Reading an Interface: Substitutions in a Minibinder Against an XRE Family Regulator

The target is an XRE family transcriptional regulator from Bacteria, or possibly one domain of it. Proteins of this family typically bind DNA through a helix-turn-helix fold.

Target sequence: MVVDQDLVPLGEAVRRLRKTRGLTQEDLSGLTELHRNHIGGIERGERNITIKTILALAQALEIRPADLLADYSL

The binder is a 90-residue minibinder.

Starting design: PSNLTLDEKIKKALDEGLAKGEISEEDLVDLIKYGDEAESPKEQNKALKAFSKVAAAFEKRGIEMDDEAYDRLMKILKGSKVVLELAKEQ

Structure prediction before any mutation:
């Protein structure tokens, strides 16, 4: 439940891309098969994110994983 | 080029990315150690940073980093005695 400042930029990118595509958190939950609470935690920087979760998010948001992670890695 | 298997494309991309400094041996070690599961934010950060560099090197060379490519990457890395020995040292 603690916000990890290193994860905040990634969570903000997920939220931004989700909203740009007109998706609710519930919509993204259905596309990724992740629980809605998991999506919310990711967007707020409160959850650890596995590489498999990154791949699922990138696919659902129709973006390359490398572009989703661009701000995070540097 | 047009007849390379996915595995051959991945190995070539790793060789080229290492040679050009786009990825490092430490990045590959971090993927082996933490890529499938990380128990702490520090380990997760190491895995994600390494993955981001490898994914960028793949995309630069026309390899889509999807589930199949990632699974093949991990099998290739875990089959490499050189990378496994580096992981054991640190």
């Amino acid at each position: 439940m603690v916000v990890d400042q290193d994860l905040v930029p990634l969570g903000e990118a997920v939220r931004r891309l989700r909203k740009t595509r007109g998706l609710t958190q519930e919509d993204l939950s259905g596309l990724t098969e992740l629980h809605r609470n998991h999506i919310g935690g990711i967007e707020r920087g409160e959850r650890n994110i596995t590489i498999k979760t990154i791949l699922a998010l990138a696919q659902a948001l129709e973006i390359r994983p490398a572009d989703l992670l661009a701000d995070y890695s540097l | 080029p047009s007849n390379l298997t996915l595995d051959e494309k991945i190995k070539k991309a790793l060789d080229e990315g290492l040679a050009k400094g786009e990825i490092s041996e430490e990045d590959l070690v971090d993927l082996i150690k933490y890529g499938d599961e990380a128990e702490s934010p520090k380990e997760q950060n190491k895995a994600l940073k390494a993955f981001s560099k490898v994914a960028a090197a793949f995309e630069k060379r026309g390899i889509e980093m999807d589930d199949e490519a990632y699974d093949r990457l991990m099998k290739i890395l875990k089959g490499s005695k050189v990378v496994l020995e580096l992981a054991k040292e640190q």

Every structure and every outcome below comes from computer prediction; none has been measured in an assay.

The starting design meets the target mainly through its helix 3, with help from helix 4. In the middle of helix 3, the binder's F51 sits among the target's I51, L55, P65 and L69, a greasy patch. Around it, the binder's Q44 reaches N48 and I49, N45 hydrogen-bonds to D6 and Y72, and L48 rests on Y72. Further along, A55 meets A66 and E59 pairs with the positive R64. From helix 4, Y70 covers I51, K52 and L55, while D67 and D71 form salt bridges with K52. Each round changes one binder residue in the running best, which at first is this design.

1. What happens when a greasy side chain in mid-helix 3 becomes a larger aromatic one? The substitution is L48Y, and the leucine touches the target's Y72. Prediction: the variant is expected to bind about as well as the starting design, which remains the running best. Y48 now reaches L10, I51, I54, L69 and Y72, and hydrogen-bonds to the backbone of I49. Nearby, N45 loses its hydrogen bond to Y72 and S52 lets go of L69. Those losses may offset the gains, though the contacts don't settle it.

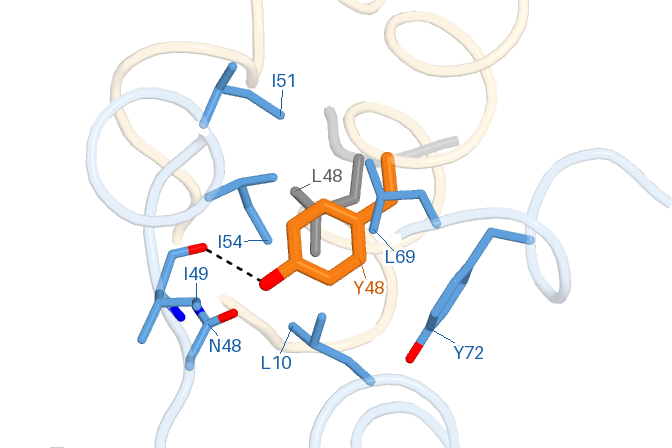
Close-up of L48Y, with the old side chain in gray, the new one in orange and target residues L10, N48, I49, I51, I54, L69 and Y72 in blue. Here and below, any dashes link polar atoms that lie close in one sampled model; a bond that most other predictions lack is treated as absent in the text.

2. Can a charge at the far end of helix 3 be reversed? The substitution is E59R, made in the starting design, where the negative E59 forms a salt bridge with the target's positive R64. Prediction: the variant is expected to be a weaker binder, by a plain margin, and the running best is unchanged. R59 now sits near R64 with the same charge, though it finds a new salt bridge with the target's D67. The likely reason is repulsion between the two arginines, which the new pairing doesn't seem to make up for.

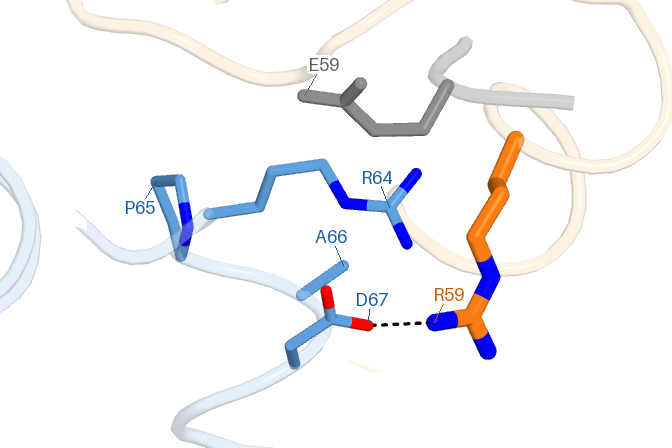
Close-up of E59R near target residues R64, P65, A66 and D67.

3. Does a shorter polar side chain serve near the start of helix 3? The substitution is Q44T. In the starting design, Q44 packs against the target's N48 and I49 and hydrogen-bonds to the backbone of I49. Prediction: predicted affinity is plainly higher, so the design with T44 becomes the running best. T44 touches L7, N48 and I49 and hydrogen-bonds to N48. Elsewhere, P41 gains D4, L48 gains I49, and the backbones of the binder's G35 and the target's I51 hydrogen-bond. Perhaps threonine, part polar and part greasy, suits this mixed surface.

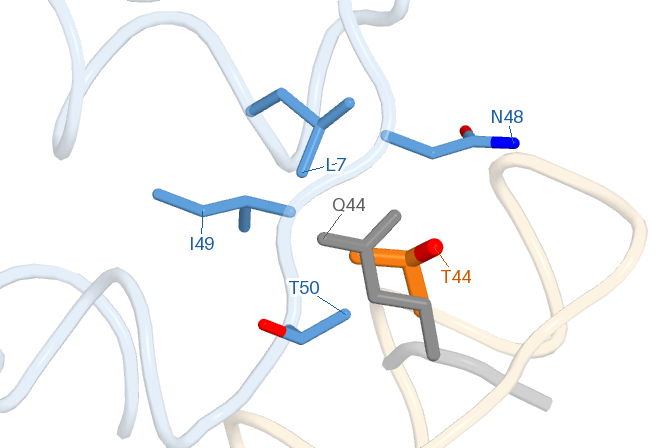
Close-up of Q44T near target residues L7, N48, I49 and T50.

4. What if a small polar residue beside the greasy patch becomes nonpolar? The substitution is S52V, and S52 in helix 3 touches the target's L69. Prediction: the model sees no real difference in binding, and the running best stays in place. V52 keeps L69 and adds Y72 and S73, while L48 also gains L69. Against that, A55 loses A66. The extra greasy contact seems to be worth little here.

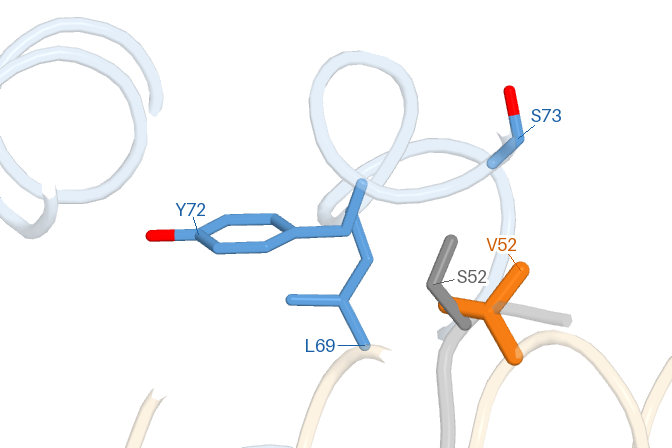
Close-up of S52V near target residues L69, Y72 and S73.

5. How does the site take a negative charge where a neutral polar residue stood? The substitution is N45E. In the running best, N45 packs against the target's D6 and Y72 and hydrogen-bonds to Y72. Prediction: predicted affinity is essentially level, and the running best is kept. E45 still touches both residues, but its charge now lies near that of D6, the hydrogen bond to Y72 is gone, and E59 loses its salt bridge with R64. These changes look unfavorable, so the contacts don't explain why the outcome holds steady.

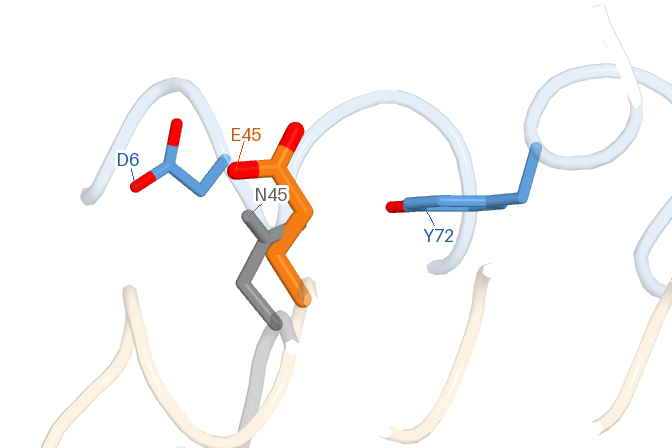
Close-up of N45E near target residues D6 and Y72.

6. Can position 48 carry a positive charge? The substitution is L48K, in a running best where L48 packs against the target's I49, I54 and Y72. Prediction: the variant is much less likely to bind, by the model, and is not carried forward. K48 keeps only I54. T44 also loses I49, and N45 loses D6, while the backbone of S40 gains a hydrogen bond to N48. A charged side chain among mostly greasy neighbors is the probable cause.

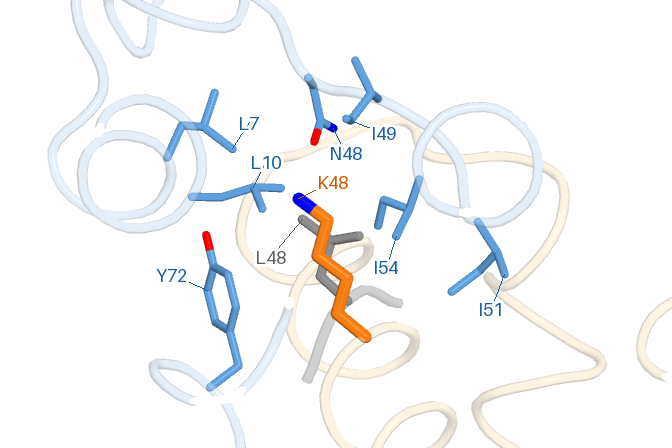
Close-up of L48K near target residues L7, L10, N48, I49, I51, I54 and Y72.

7. Would a longer positive side chain manage differently? The substitution is L48R, replacing the same leucine with its contacts to I49, I54 and Y72. Prediction: this one too is expected to be a far weaker binder, leaving the running best as it was. R48 touches L10 and I54 but gives up I49 and Y72, and T44 again loses I49. As with lysine, the charge probably fits poorly against greasy surroundings.

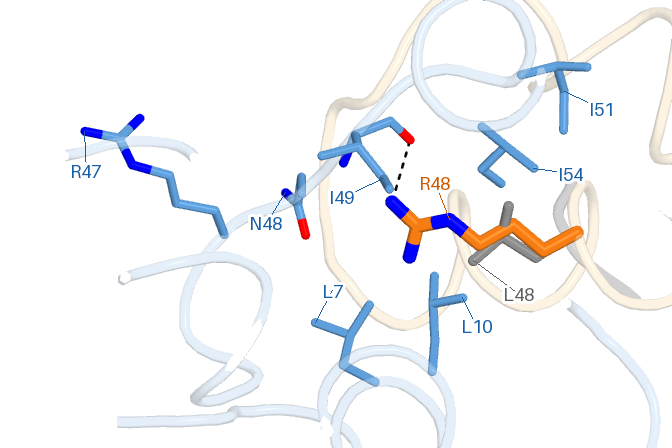
Close-up of L48R near target residues L7, L10, R47, N48, I49, I51 and I54.

8. Does tyrosine at position 48 behave differently now that T44 is in place? The substitution is L48Y, and the leucine it replaces touches I49, I54 and Y72. Prediction: the variant is predicted to bind more tightly, by a plain margin, and becomes the running best, carrying T44 and Y48. Y48 packs against L10, I51, I54, L69 and Y72 and hydrogen-bonds to the backbone of I49; T44 loses I49. A likely reason is that the ring covers more greasy surface while its hydroxyl still finds a polar partner.

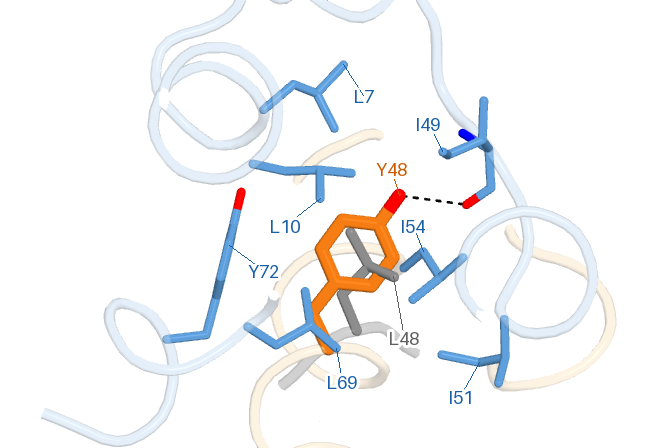
Close-up of L48Y near target residues L7, L10, I49, I51, I54, L69 and Y72.

9. How much rests on the aromatic residue in helix 4? The substitution is Y70K, and Y70 covers the target's I51, K52 and L55. Prediction: predicted affinity is far lower, and the running best stands. The model no longer places the binder with any confidence, so there are no new contacts to read. Lysine lacks the ring and brings a positive charge close to K52, which may account for the loss.

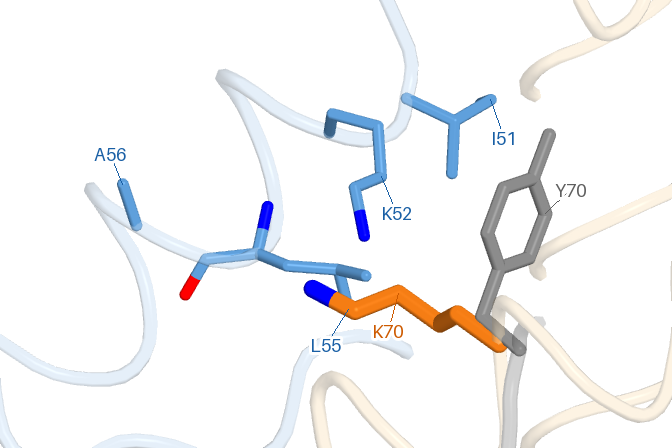
Close-up of Y70K laid onto the earlier design's pose, near target residues I51, K52, L55 and A56.

10. The target has two acidic residues, D4 and D6, near the start of helix 3; would an arginine there help? The substitution is P41R, and P41 packs against D4 and L7. Prediction: the variant is expected to bind far more weakly, so P41 is retained. R41 does form salt bridges with D4 and D6. Yet L7 is lost by both R41 and T44, N45 loses D6, and the backbone hydrogen bond between G35 and I51 disappears. The new charge pairs apparently don't repay those losses.

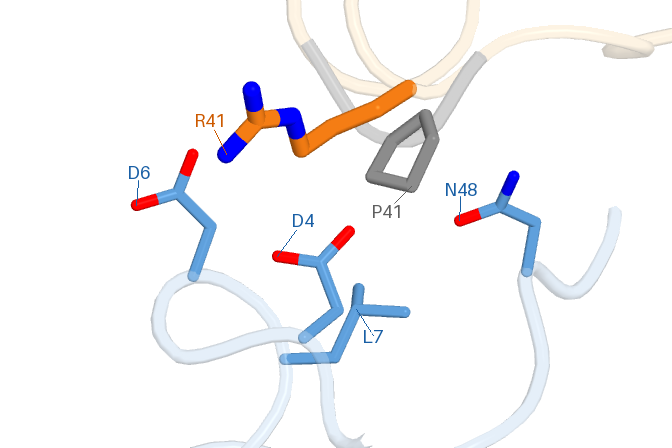
Close-up of P41R near target residues D4, D6, L7 and N48.

11. Could a small polar side chain replace the ring at position 48? The substitution is Y48N, and Y48 touches L10, I51, I54, L69 and Y72, with a hydrogen bond to the backbone of I49. Prediction: the model makes binding much less likely, and Y48 stays in the running best. N48 of the binder keeps only Y72, and T44 loses the target's own N48. Asparagine is probably too small and too polar to cover this greasy surface.

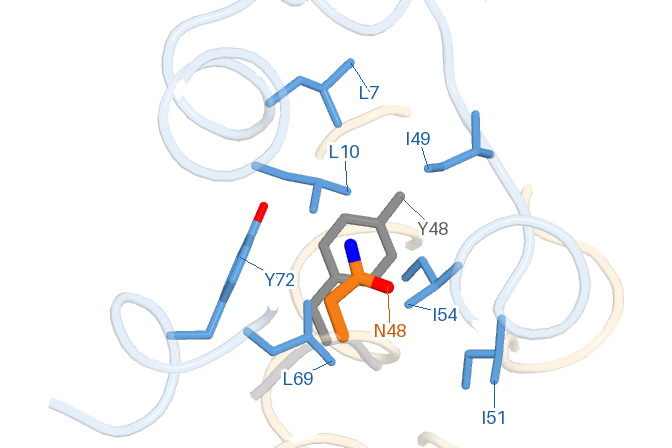
Close-up of Y48N near target residues L7, L10, I49, I51, I54, L69 and Y72.

12. Will the greasy patch accept a hydroxyl on its central ring? The substitution is F51Y, and F51 packs against I51, L55, P65 and L69. Prediction: a far weaker binder is expected, and the running best doesn't change. The whole binder shifts on the target; Y51 keeps I51 and L55 but loses P65 and L69, and T44 and N45 lose contacts as well. The added polar group may fit badly in such greasy surroundings.

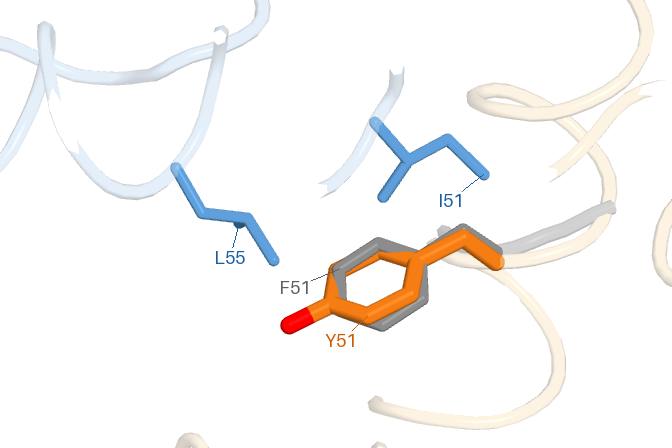
Close-up of F51Y, with the old binder laid onto the new pose, near target residues I51 and L55.

13. What about a bigger ring at that position? The substitution is F51W, replacing the same phenylalanine and its contacts with I51, L55, P65 and L69. Prediction: predicted affinity drops by a large margin, and F51 is kept. The binder shifts again, with W51 holding I51 and L55 but not P65 or L69. T44 gains a hydrogen bond to the backbone of I49 but loses L7 and N48. Tryptophan is probably too bulky for the space phenylalanine fills.

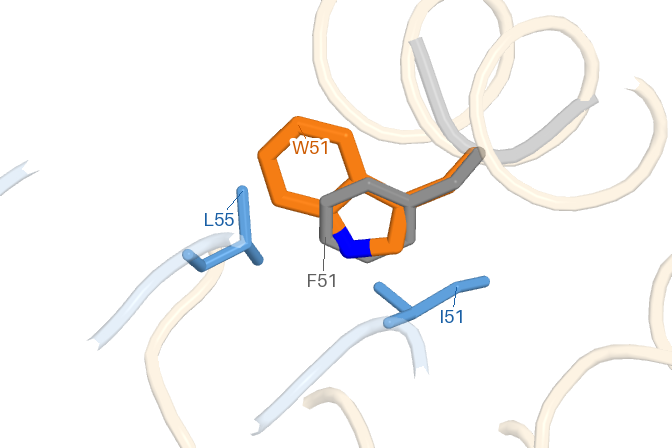
Close-up of F51W, with the old binder laid onto the new pose, near target residues I51 and L55.

14. Does a residue without a steady target contact matter? The substitution is K53E, which reverses a charge on helix 3 where K53 makes no lasting contact. Prediction: the variant is predicted to bind much more weakly, and the running best holds. E53 makes no steady contact either. Elsewhere, T44 loses L7 and N48, K49 loses Y72, and P41 gains N48. The contacts don't show how a change at position 53 leads to this.

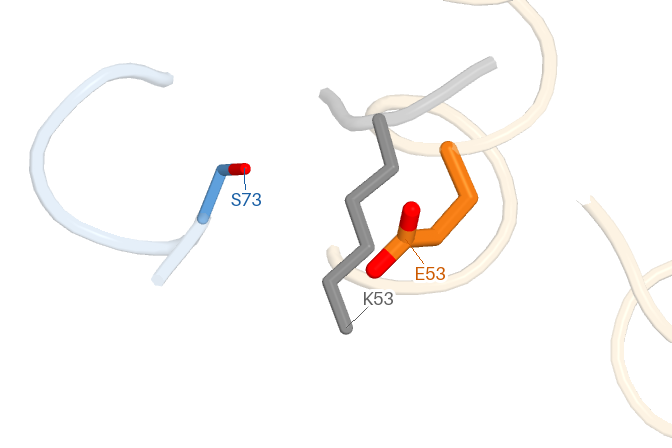
Close-up of K53E near target residue S73.

15. Is there room for a longer greasy side chain further along helix 3? The substitution is A55M, and A55 touches only the target's A66. Prediction: the variant is expected to be a stronger binder, by a plain margin, and becomes the running best, with T44, Y48 and M55. M55 packs against P65, A66 and L69, and S52 gains S73. In exchange, Y48 loses I51, F51 loses P65, and E59 keeps only its charge pairing with R64. The extra greasy surface of methionine is the likely benefit.

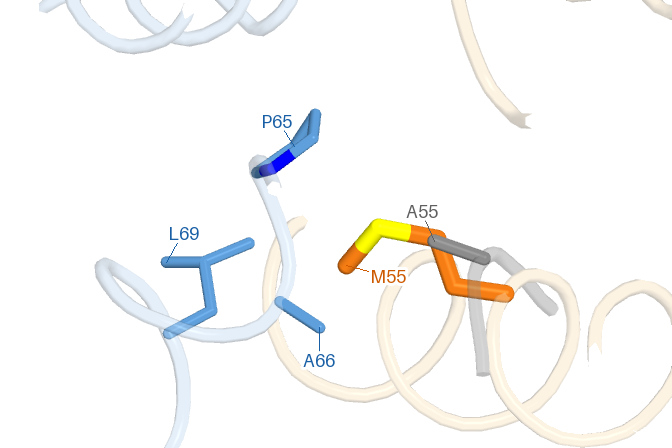
Close-up of A55M near target residues P65, A66 and L69.

16. Can a large ring in the loop before helix 4 add contact? The substitution is D66W, and D66 makes only slight contact with the target's L55. Prediction: the model makes binding far less likely, and D66 remains. W66 packs against A58, Q59 and P65, and Y48 regains I51, but T44 loses L7 and the neighboring D67 of the binder loses its salt bridge with K52. The bulky ring may disturb its surroundings more than its own contacts repay.

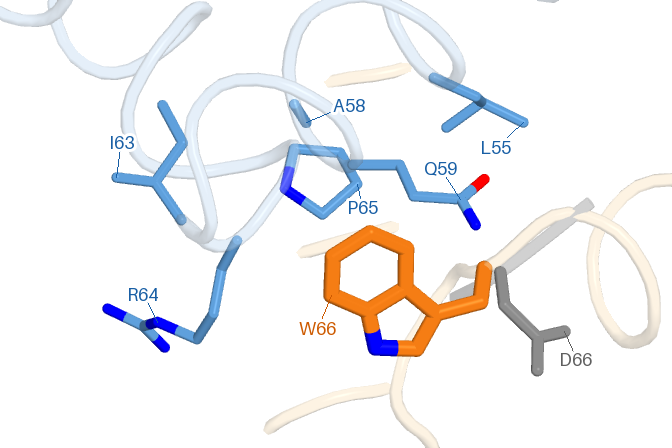
Close-up of D66W near target residues L55, A58, Q59, I63, R64 and P65.

17. What if position 53 changes but keeps its positive charge? The substitution is K53R, and K53 lies at the fringe, just grazing the target's L74. Prediction: binding is expected to be much the same, and the running best is not replaced. R53 grazes L74 in the same way, while S52 gains a hydrogen bond to the backbone of L69. Keeping the charge may be why so little changes.

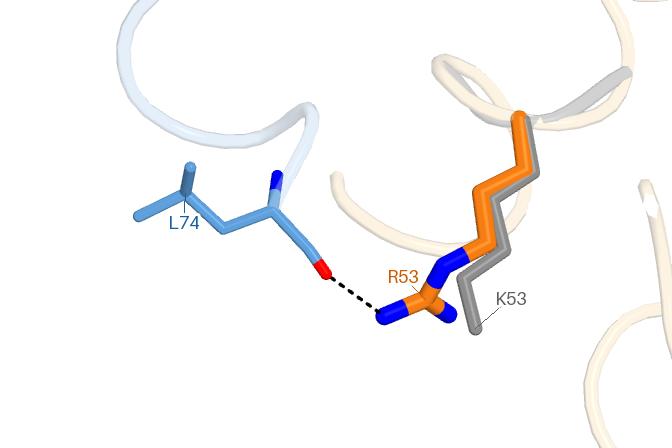
Close-up of K53R near target residue L74.

The overall best is therefore the design from round 15, which carries Q44T, L48Y and A55M and is predicted to bind far more tightly than the starting design.

Final design: PSNLTLDEKIKKALDEGLAKGEISEEDLVDLIKYGDEAESPKETNKAYKAFSKVMAAFEKRGIEMDDEAYDRLMKILKGSKVVLELAKEQ

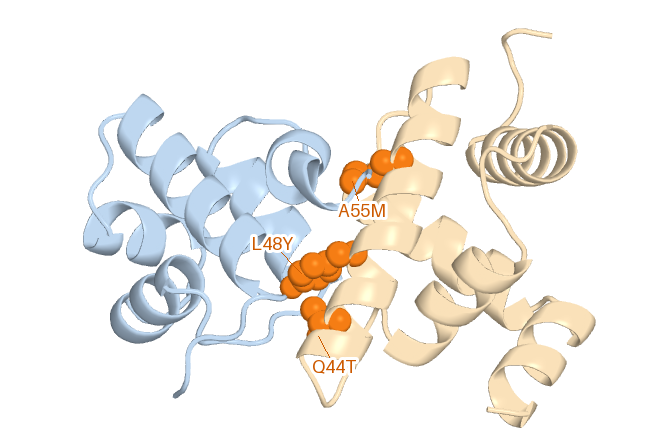
The whole final complex, with the target in pale blue, the binder in pale orange and the side chains that differ from the start as orange spheres.

What does this target want from a binder? The predictions favor a helix that lays greasy side chains over I51, I54, L55, P65 and L69, with polar and charged groups at the edges. Position 51 does best with phenylalanine; tyrosine and tryptophan both shift the binder. Position 48 favors tyrosine, though its advantage over leucine appears only with T44 present, and lysine, arginine and asparagine all fare badly there. Position 55 gains from methionine, and position 44 from threonine.

At the edges, E59 suits the positive R64, and D67 and D71 pair with K52, although neither aspartate was itself replaced. Y70 and P41 look worth keeping, each on the evidence of one replacement. Positions 45 and 52 tolerate the single change tried at each. Position 53 accepts lysine or arginine but not glutamate, for reasons the contacts leave open. What to avoid, by these predictions, is charge within the greasy patch, like charges facing each other at R64, and new contacts bought by disturbing old ones, as with P41R and D66W.